Target, sulfurtransferase complex subunit TusC: MSTANTSAVTGSKPGQTAKTTVILFSQPPYDGQSSREAIDVMLSFAAYGQRVQPVFTGNGVFQLVKHQNPAKIGAKSPIKILSAPGLYGIEKVHIDRDSLLARGLTARDIFIDYDEVATSEISTLIHHADQVLIY

Starting nanobody, numbered sequentially along the chain: QVQLAESGGGLVQPGGSLRLSCSASGGYDNIILLGWYRQAPGKQRELVASIFFIDDGSTNYADSVKGRFTISRDNVEKRVYLEMNNLKPEDTAVYYCNATGEGGKYWGQGTQVTVSS

Folding the sequences together gives this model.
């Protein structure tokens, strides 16, 4: 059981902790609609004071791969917003190390700054999260 | 809602084996992560092993059970198994199945494992 330190400003209920939401990206980059929905949800949860942890696993890692020719259809990726600094409430992207290795991907293939994490850390995040959403 | 039921616990001598089963009804397809936890008398509940229901089914194990325990799933029978080999008195505990899905977290009722000569 954990308790949040309440703000000195006031308005927080005693004993209430900030909710944590894990957004799990496990699908390849289809037409971008799923990614756009995920971004909207993440920004909404962060705006309401939740801690949001984006995590990329499986084929979801392909959503972070650099495009060699963005002139092809669907060149804009909504996920690129996650590389912007100052997204309060949205944690640094986590990418499953084993998922990258299984797909022959390295850091030079990825367009965003990220933390490479073990599967055990992802399991811990999911176990402790108040909510988990999959995109 | 997911409903979890454990079975397969019992009394076994040190060095023996048991196979625990966790059946998941009412939402097996919505599970993201399923784990086996255990709680010995006077101790905190601890993760033993977990398996992802997404991707390739990646597994994780507590250091104390690596090489002795194996978690696996059967999508046809909608069950998750924990094969426990080379059991030690320290493995004595109530073992719980836990599932995390988009709808929330679910616990089974637990099954007793006792390793004693």
């Amino acid at each position: 059981m954990s308790t949040a330190n309440t703000s000195a400003v006031t308005g927080s209920k005693p004993g209430q902790t900030a909710k944590t939401t894990v957004i799990l990206f496990s699908q390849p980059p289809y037409d971008g609609q799923s990614s756009r929905e995920a971004i909207d949800v993440m920004l909404s949860f962060a705006a309401y004071g939740q801690r949001v942890q984006p995590v990329f696993t499986g084929n979801g890692v392909f959503q972070l791969v650099k495009h060699q020719n963005p002139a092809k259809i669907g060149a804009k990726s909504p996920i690129k917003i996650l590389s912007a600094p100052g997204l309060y409430g949205i944690e640094k992207v986590h990418i499953d190390r084993d998922s990258l290795l299984a797909r022959g991907l390295t850091a030079r293939d990825i367009f965003i700054d990220y933390d490479e994490v073990a599967t055990s850390e992802i399991s811990t995040l999911i176990h402790h999260a108040d909510q988990v959403l999959i995109y | 809602q997911v409903q979890l039921a454990e079975s397969g616990g019992g009394l076994v001598q040190p060095g023996g084996s048991l196979r625990l089963s966790c059946s998941a009804s009412g939402g097996y397809d919505n599970i993201i992560l399923l784990g086996w936890y255990r709680q010995a008398p006077g101790k905190q509940r601890e993760l033993v092993a977990s398996i992802f229901f997404i991707d390739d089914g990646s597994t994780n194990y507590a250091d104390s059970v690596k090489g002795r325990f194996t978690i696996s799933r059967d999508n046809v029978e909608k069950r998750v198994y924990l094969e426990m080999n080379n059991l030690k008195p320290e493995d004595t505990a109530v073992y719980y199945c836990n599932a995390t899905g988009e709808g929330g977290k679910y616990w089974g009722q637990g099954t007793q494992v006792t390793v004693s000569s």

All structures and binding outcomes described here were computed, and none was measured in an experiment.

## Step 1: Position 52

With p.Phe52Leu in CDR2, the nanobody ranked far better than the start and became the working design. The phenyl ring had rested against target Thr119, Ile122, Ser123 and Ile126, whereas leucine only grazed this helix. Meanwhile, binder Leu33 gained packing and binder Asn98 a hydrogen bond, both with target His127. Removing the ring may have let these neighbors settle closer.

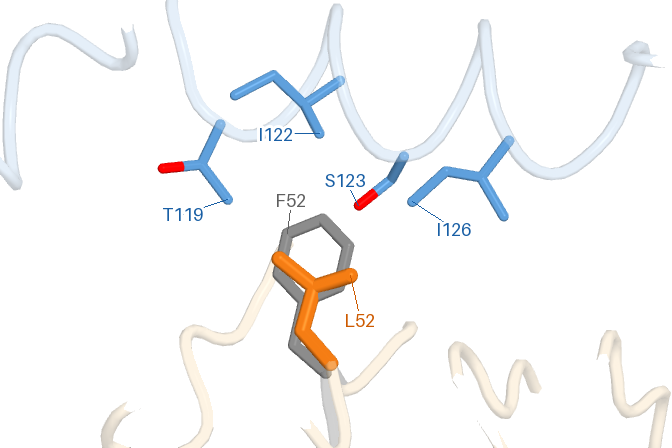
p.Phe52Leu beside target Thr119, Ile122, Ser123 and Ile126, with the old side chain gray, the new one orange and target residues blue. Each close-up shows one of several predicted models, with close polar atoms joined by dashes; some don't hold up in repeat predictions, and the text doesn't count them.

## Step 2: Position 54

The CDR2 substitution p.Ile54Ala scored about level with the working design and was not kept. Isoleucine had leaned on target Thr57; alanine instead met target Leu24 and hydrogen-bonded through its backbone to Ser26. New hydrogen bonds from binder Ser50 to target Ser123, and from binder Glu102 to the target's Ile134 backbone, brought no net benefit.

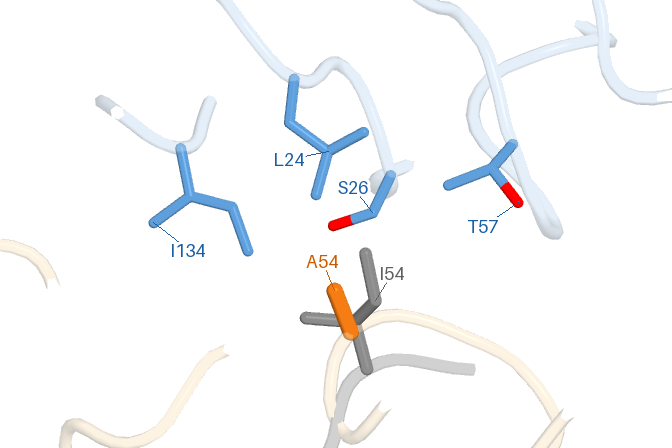
p.Ile54Ala with target Leu24, Ser26, Thr57 and Ile134.

## Step 3: Position 58

Also in CDR2, p.Ser58Thr left the ranking essentially unchanged and was set aside. Threonine's extra methyl group turned a glancing contact with target Thr119 into packing, and binder Ile54 reached target Ile134, but these gains apparently mattered little.

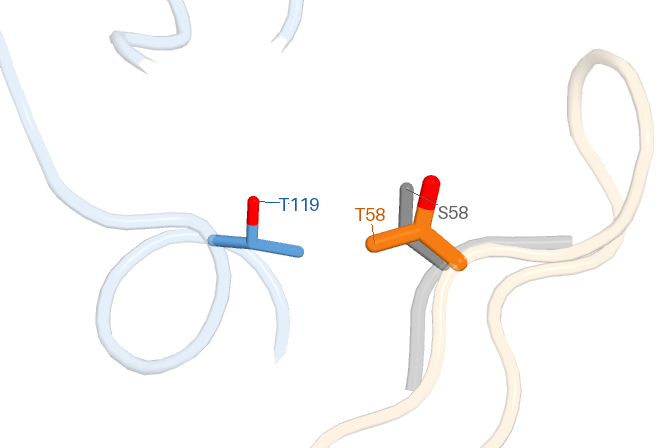
p.Ser58Thr next to target Thr119.

## Step 4: Positions 54, 55 and 102

The combination p.Ile54Ala + p.Asp55Ser + p.Glu102Ser was expected to enhance affinity and was carried forward. In CDR2, Asp55 had lain against target Gly58; serine hydrogen-bonded to that residue's backbone and packed against target Thr57, which binder position 54 no longer covered. In CDR3, Ser102 gave up glutamate's packing with target Leu133 and only brushed Val132, while binder Ile32 lost target Ile134. Since Ala54 alone had been neutral, one or both serines probably contributed, perhaps in concert with it.

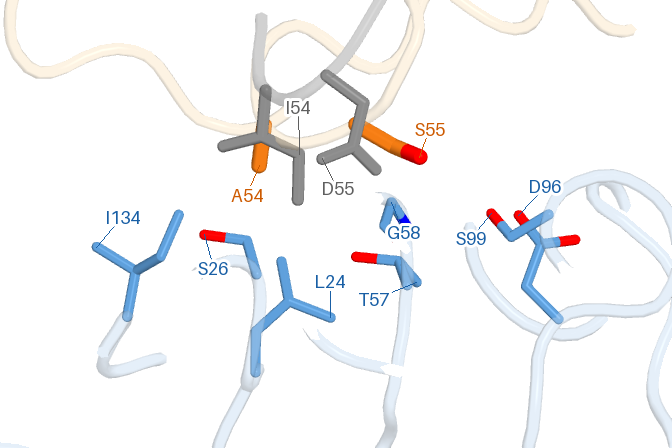
p.Asp55Ser + p.Ile54Ala among target Leu24, Ser26, Thr57, Gly58 and Ile134.

## Step 5: Positions 52, 100 and 105

Next, p.Leu52Ile + p.Thr100Ile + p.Lys105Thr ranked far worse and was discarded. The variant could not be placed reliably, so only the old contacts offer clues. In CDR3, Thr100 had sat against target Ile126 and Val132, and Lys105 had hydrogen-bonded to the backbone of target Ile126, His127 and Ala129. Carbonyls at a helix end suit a long, positive side chain, and threonine probably could not reach them, although no substitution was isolated.

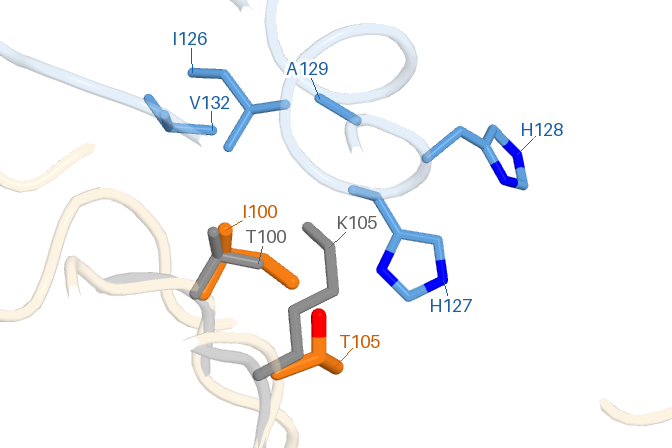
p.Lys105Thr + p.Thr100Ile laid onto the earlier pose, with target Ile126, His127, Ala129 and Val132.

## Step 6: Positions 28, 50, 58 and 101

The set p.Tyr28Phe + p.Ser50Thr + p.Ser58Thr + p.Gly101Leu was superior by the score and became the working design. Position 50 lost its hydrogen bond to target Ser123, position 58 stayed against target Thr119, and neither 28 in CDR1 nor 101 in CDR3 had a lasting contact before or after. The gains lay elsewhere: binder Ile32 packed against target Ile126 and Ile134, and binder Ser102 bonded to the target's Val132 backbone. The loops may have been subtly reshaped, but no single substitution can take the credit.

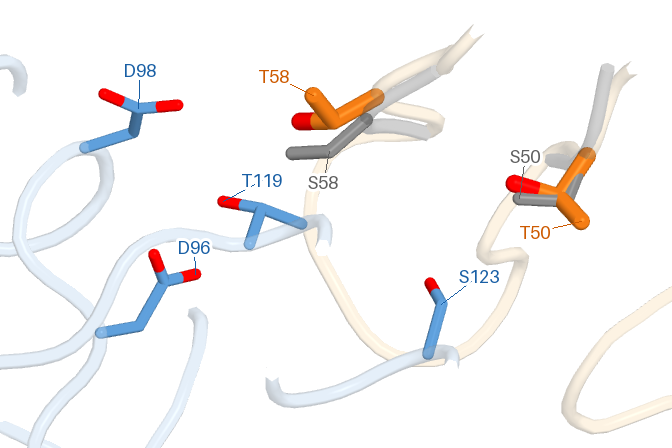
p.Ser58Thr + p.Ser50Thr with target Asp96, Asp98, Thr119 and Ser123.

## Step 7: Positions 56, 58 and 100

Together, p.Asp56Thr + p.Thr58Leu + p.Thr100Ser scored far below the working design and were dropped. Binder position 56 lost its salt bridge with target Arg103, while Leu58 still met target Thr119. Ser100 lacked threonine's packing against target Ile126 and Val132, and binder Lys105 lost its bond to the target's His127 backbone. New contacts from binder Thr50 and Ser102 did not compensate. A loosened CDR3 is one plausible cause.

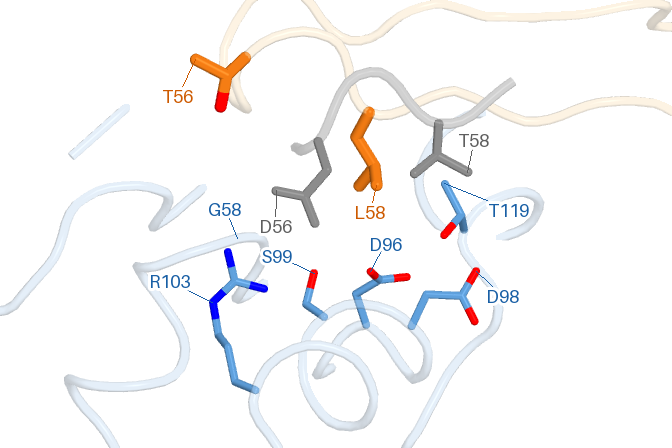
p.Thr58Leu + p.Asp56Thr near target Asp96, Ser99, Arg103 and Thr119.

## Step 8: Position 33

On its own, p.Leu33Asn in CDR1 was expected to reduce affinity, so leucine stayed. Leucine had spanned target Ser123, Ile126 and His127; asparagine held only Ser123, adding a hydrogen bond there. Even with extra contacts from CDR2, a polar amide seems a poor exchange for nonpolar coverage of this helix face.

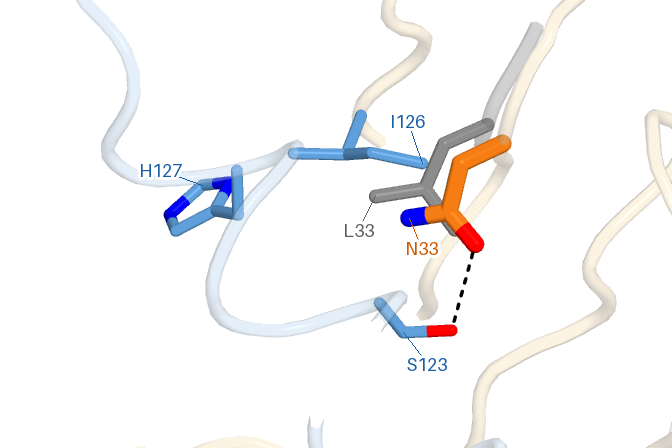
p.Leu33Asn against target Ser123, Ile126 and His127.

## Step 9: Position 57

Introducing p.Gly57Asp into CDR2 made no appreciable difference to the score, and the working design stood. Neither residue engaged the target consistently, which probably explains why the added charge was tolerated.

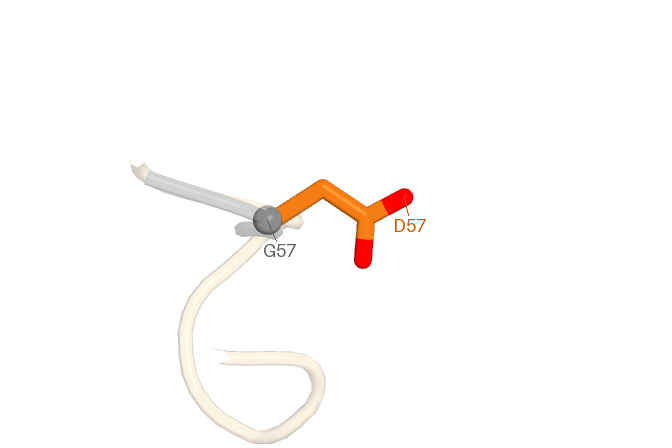
p.Gly57Asp, with no target residue close enough to draw.

## Step 10: Positions 32, 56 and 102

The variant p.Ile32Lys + p.Asp56Leu + p.Ser102Tyr was far inferior by the score and was rejected. No dependable binding geometry emerged. Binder Ile32 had occupied a hydrophobic patch of target Ile126, Val132 and Ile134, where burying a lysine would likely be costly. Leucine also could not replace Asp56's salt bridge to target Arg103, and tyrosine may have been too bulky where Ser102 had bonded to the target's Val132 backbone.

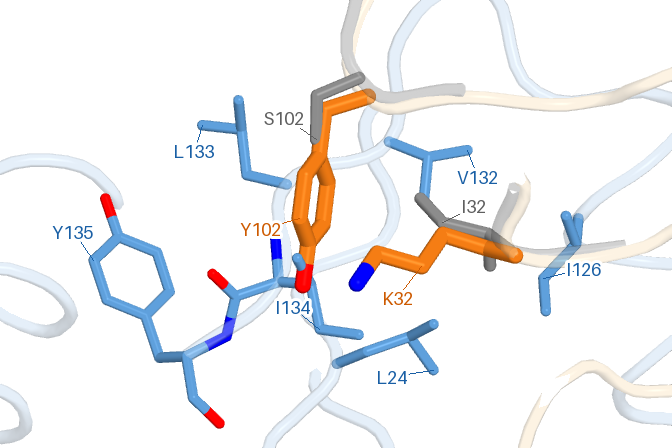
p.Ser102Tyr + p.Ile32Lys laid onto the earlier pose, with target Ile126, Val132, Leu133 and Ile134.

## Step 11: Positions 52, 55 and 56

Within CDR2, p.Leu52Glu + p.Ser55Arg + p.Asp56Ser ranked far worse and was not adopted. Again the complex could not be modelled with confidence. In the working design, Ser55 hydrogen-bonded to target Thr57, Asp96 and Ser99, a polar niche that arginine may have overfilled. The variant also put a charge where Leu52 had skimmed target Ile122 and Ile126, and removed the acidic partner of target Arg103.

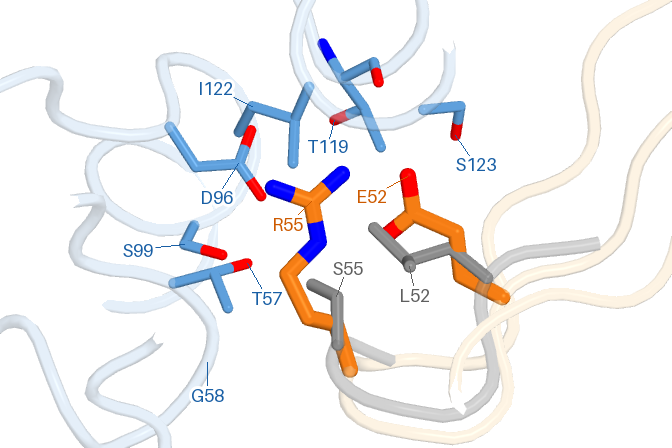
p.Ser55Arg + p.Leu52Glu laid onto the earlier pose, with target Thr57, Asp96, Ser99 and Ile122.

## Step 12: Positions 54, 55, 56 and 102

Combining p.Ala54Leu + p.Ser55Asn + p.Asp56Gln + p.Ser102Val gave a variant that scored below the working design, which was retained. Leu54 touched the target as lightly as alanine had. Asn55 bonded to target Thr57 and the Gly58 backbone but lost Asp96 and Ser99, and Gln56 let go of target Arg103. Val102 exchanged the bond to the target's Val132 backbone for packing against Ile134. The lost polar contacts may together have outweighed the gains.

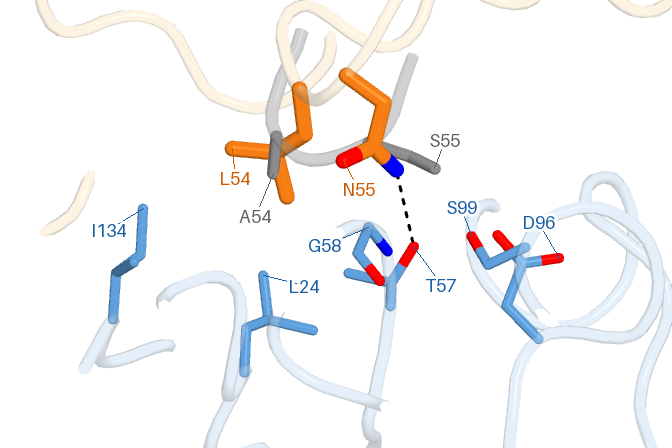
p.Ser55Asn + p.Ala54Leu with target Leu24, Thr57, Gly58, Asp96 and Ser99.

## Step 13: Positions 52, 54 and 105

Reduced affinity was expected for p.Leu52Glu + p.Ala54Phe + p.Lys105Ser, and it went no further. Glu52 remained marginal, and Phe54 gained packing against target Leu24, Thr57 and Ile126. However, Ser105 made none of lysine's backbone hydrogen bonds, binder Leu33 lost target His127, and binder Thr100 lost target Val132. The added aromatic surface apparently could not offset a looser hold on the helix end.

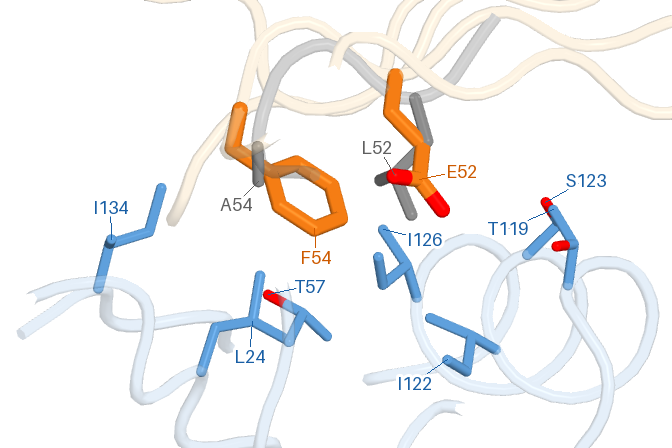
p.Ala54Phe + p.Leu52Glu with target Leu24, Thr57, Thr119, Ile122 and Ile126.

## Step 14: Position 30

In CDR1, p.Asn30Arg ranked on a par with the working design and was not taken up. Like asparagine, the longer, charged arginine found no persistent partner on the target.

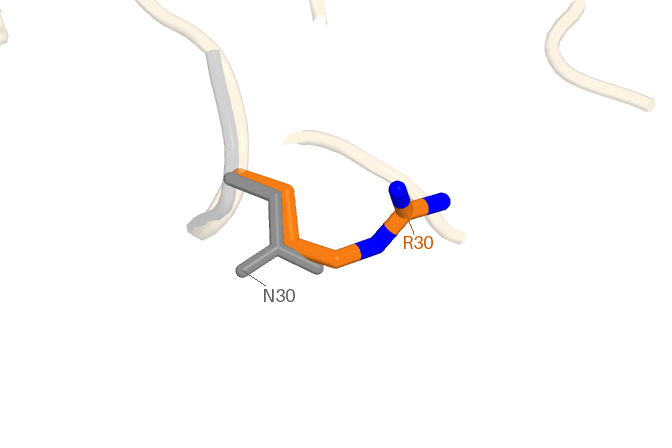
p.Asn30Arg, with the old binder laid onto the new pose and no target residue near enough to draw.

## Step 15: Positions 33, 54, 56 and 58

With p.Leu33Trp + p.Ala54Gly + p.Asp56Gly + p.Thr58Ala, the nanobody scored far below the working design and was abandoned. Tryptophan kept leucine's partners and added hydrogen bonds to target Ser123, Ala58 still met target Thr119, and both glycines were disengaged. The binder shifted, gaining some contacts, but its Ile32 came off target Ile126 and Val132, and its Asn98 lost target His127. The large indole, a more flexible CDR2, or both may have displaced it.

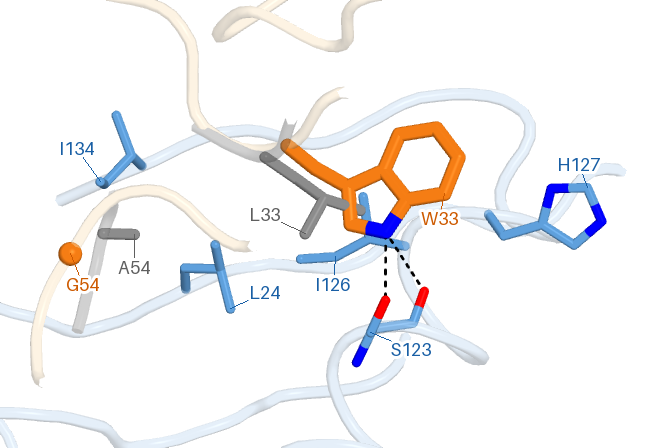
p.Leu33Trp + p.Ala54Gly with target Leu24, Ser123, Ile126, His127 and Ile134.

## Step 16: Position 56

Tested alone, p.Asp56Gly scored about the same, and aspartate was retained. The salt bridge to target Arg103 disappeared with nothing in its place, so it seems to have contributed little, as is common for ion pairs exposed to water. This suggests that the earlier losses involving position 56 owed more to the accompanying substitutions.

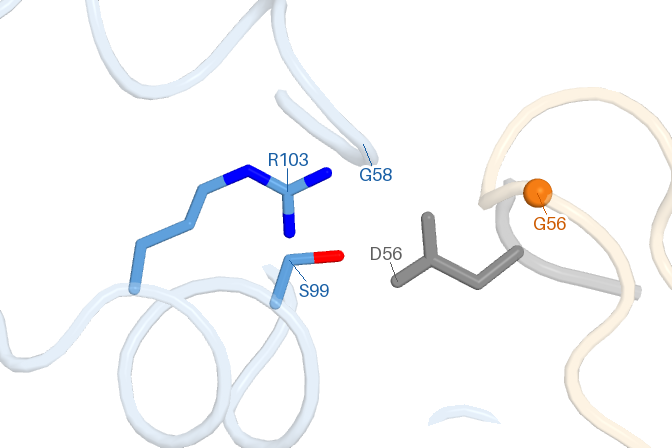
p.Asp56Gly near target Gly58, Ser99 and Arg103.

## Step 17: Positions 33, 52 and 56

The substitutions p.Leu33Asn + p.Leu52Asn + p.Asp56Tyr ranked far worse and were not kept. No trustworthy placement was found. Both binder leucines had faced the target helix around Ser123 and Ile126, and Asn33 had already been unfavorable alone. A second amide there, or a bulky tyrosine near target Arg103, may have deepened the loss.

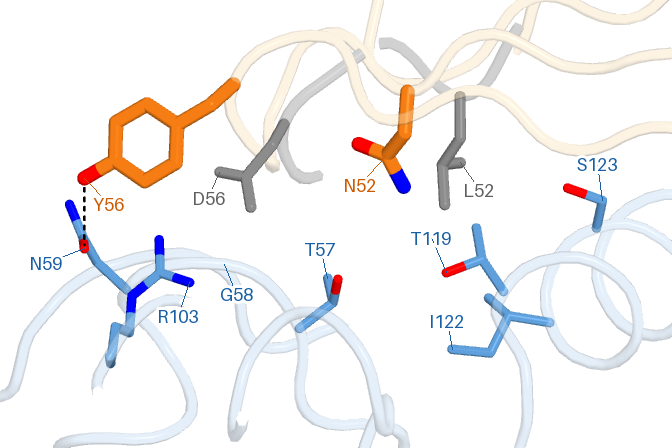
p.Asp56Tyr + p.Leu52Asn with target Gly58, Arg103, Thr119, Ile122 and Ser123.

## The resulting design

The best design was that of step 6, which ranked far better than the start and had a confidently predicted interface. It carried p.Tyr28Phe + p.Ser50Thr + p.Phe52Leu + p.Ile54Ala + p.Asp55Ser + p.Ser58Thr + p.Gly101Leu + p.Glu102Ser.

Its sequence: QVQLAESGGGLVQPGGSLRLSCSASGGFDNIILLGWYRQAPGKQRELVATILFASDGTTNYADSVKGRFTISRDNVEKRVYLEMNNLKPEDTAVYYCNATLSGGKYWGQGTQVTVSS

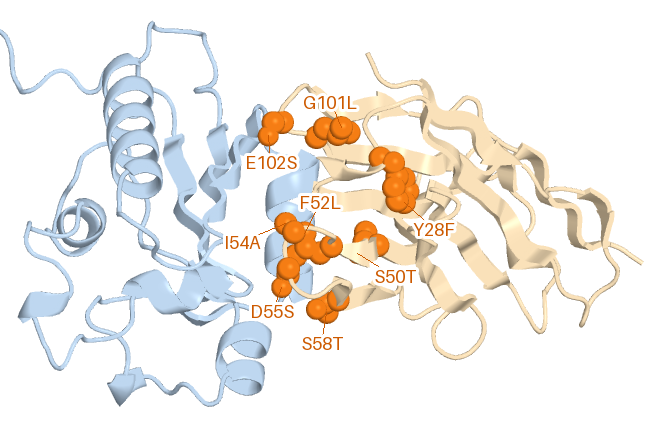
The whole final complex, with the target pale blue, the binder pale orange and side chains that differ from the start as orange spheres.

## What TusC wants from a binder

The predictions favor aliphatic packing around target Ile126, bordered by hydrogen bonds. Binder Leu33 covered the helix face, Ile32 bridged to target Val132 and Ile134, and Thr100 packed alongside. Binder Tyr37, Asn98 and Trp107 surrounded target His127, though they were never varied. A long, positive Lys105 suited the backbone at the helix end, and small hydroxyl side chains suited binder positions 55 and 102. At binder position 52, leucine was strongly preferred to phenylalanine despite touching the target less.

The predictions disfavor asparagine at binder position 33. Less certainly, because the substitutions came in groups, they argue against polar or charged residues at 32 and 52, bulk at 33, 55 and 102, and shortening Lys105. Single substitutions at 30, 54, 56, 57 and 58 made little difference. Overall, they favor preserving the fit around target Ile126, His127 and Val132 over adding contacts elsewhere.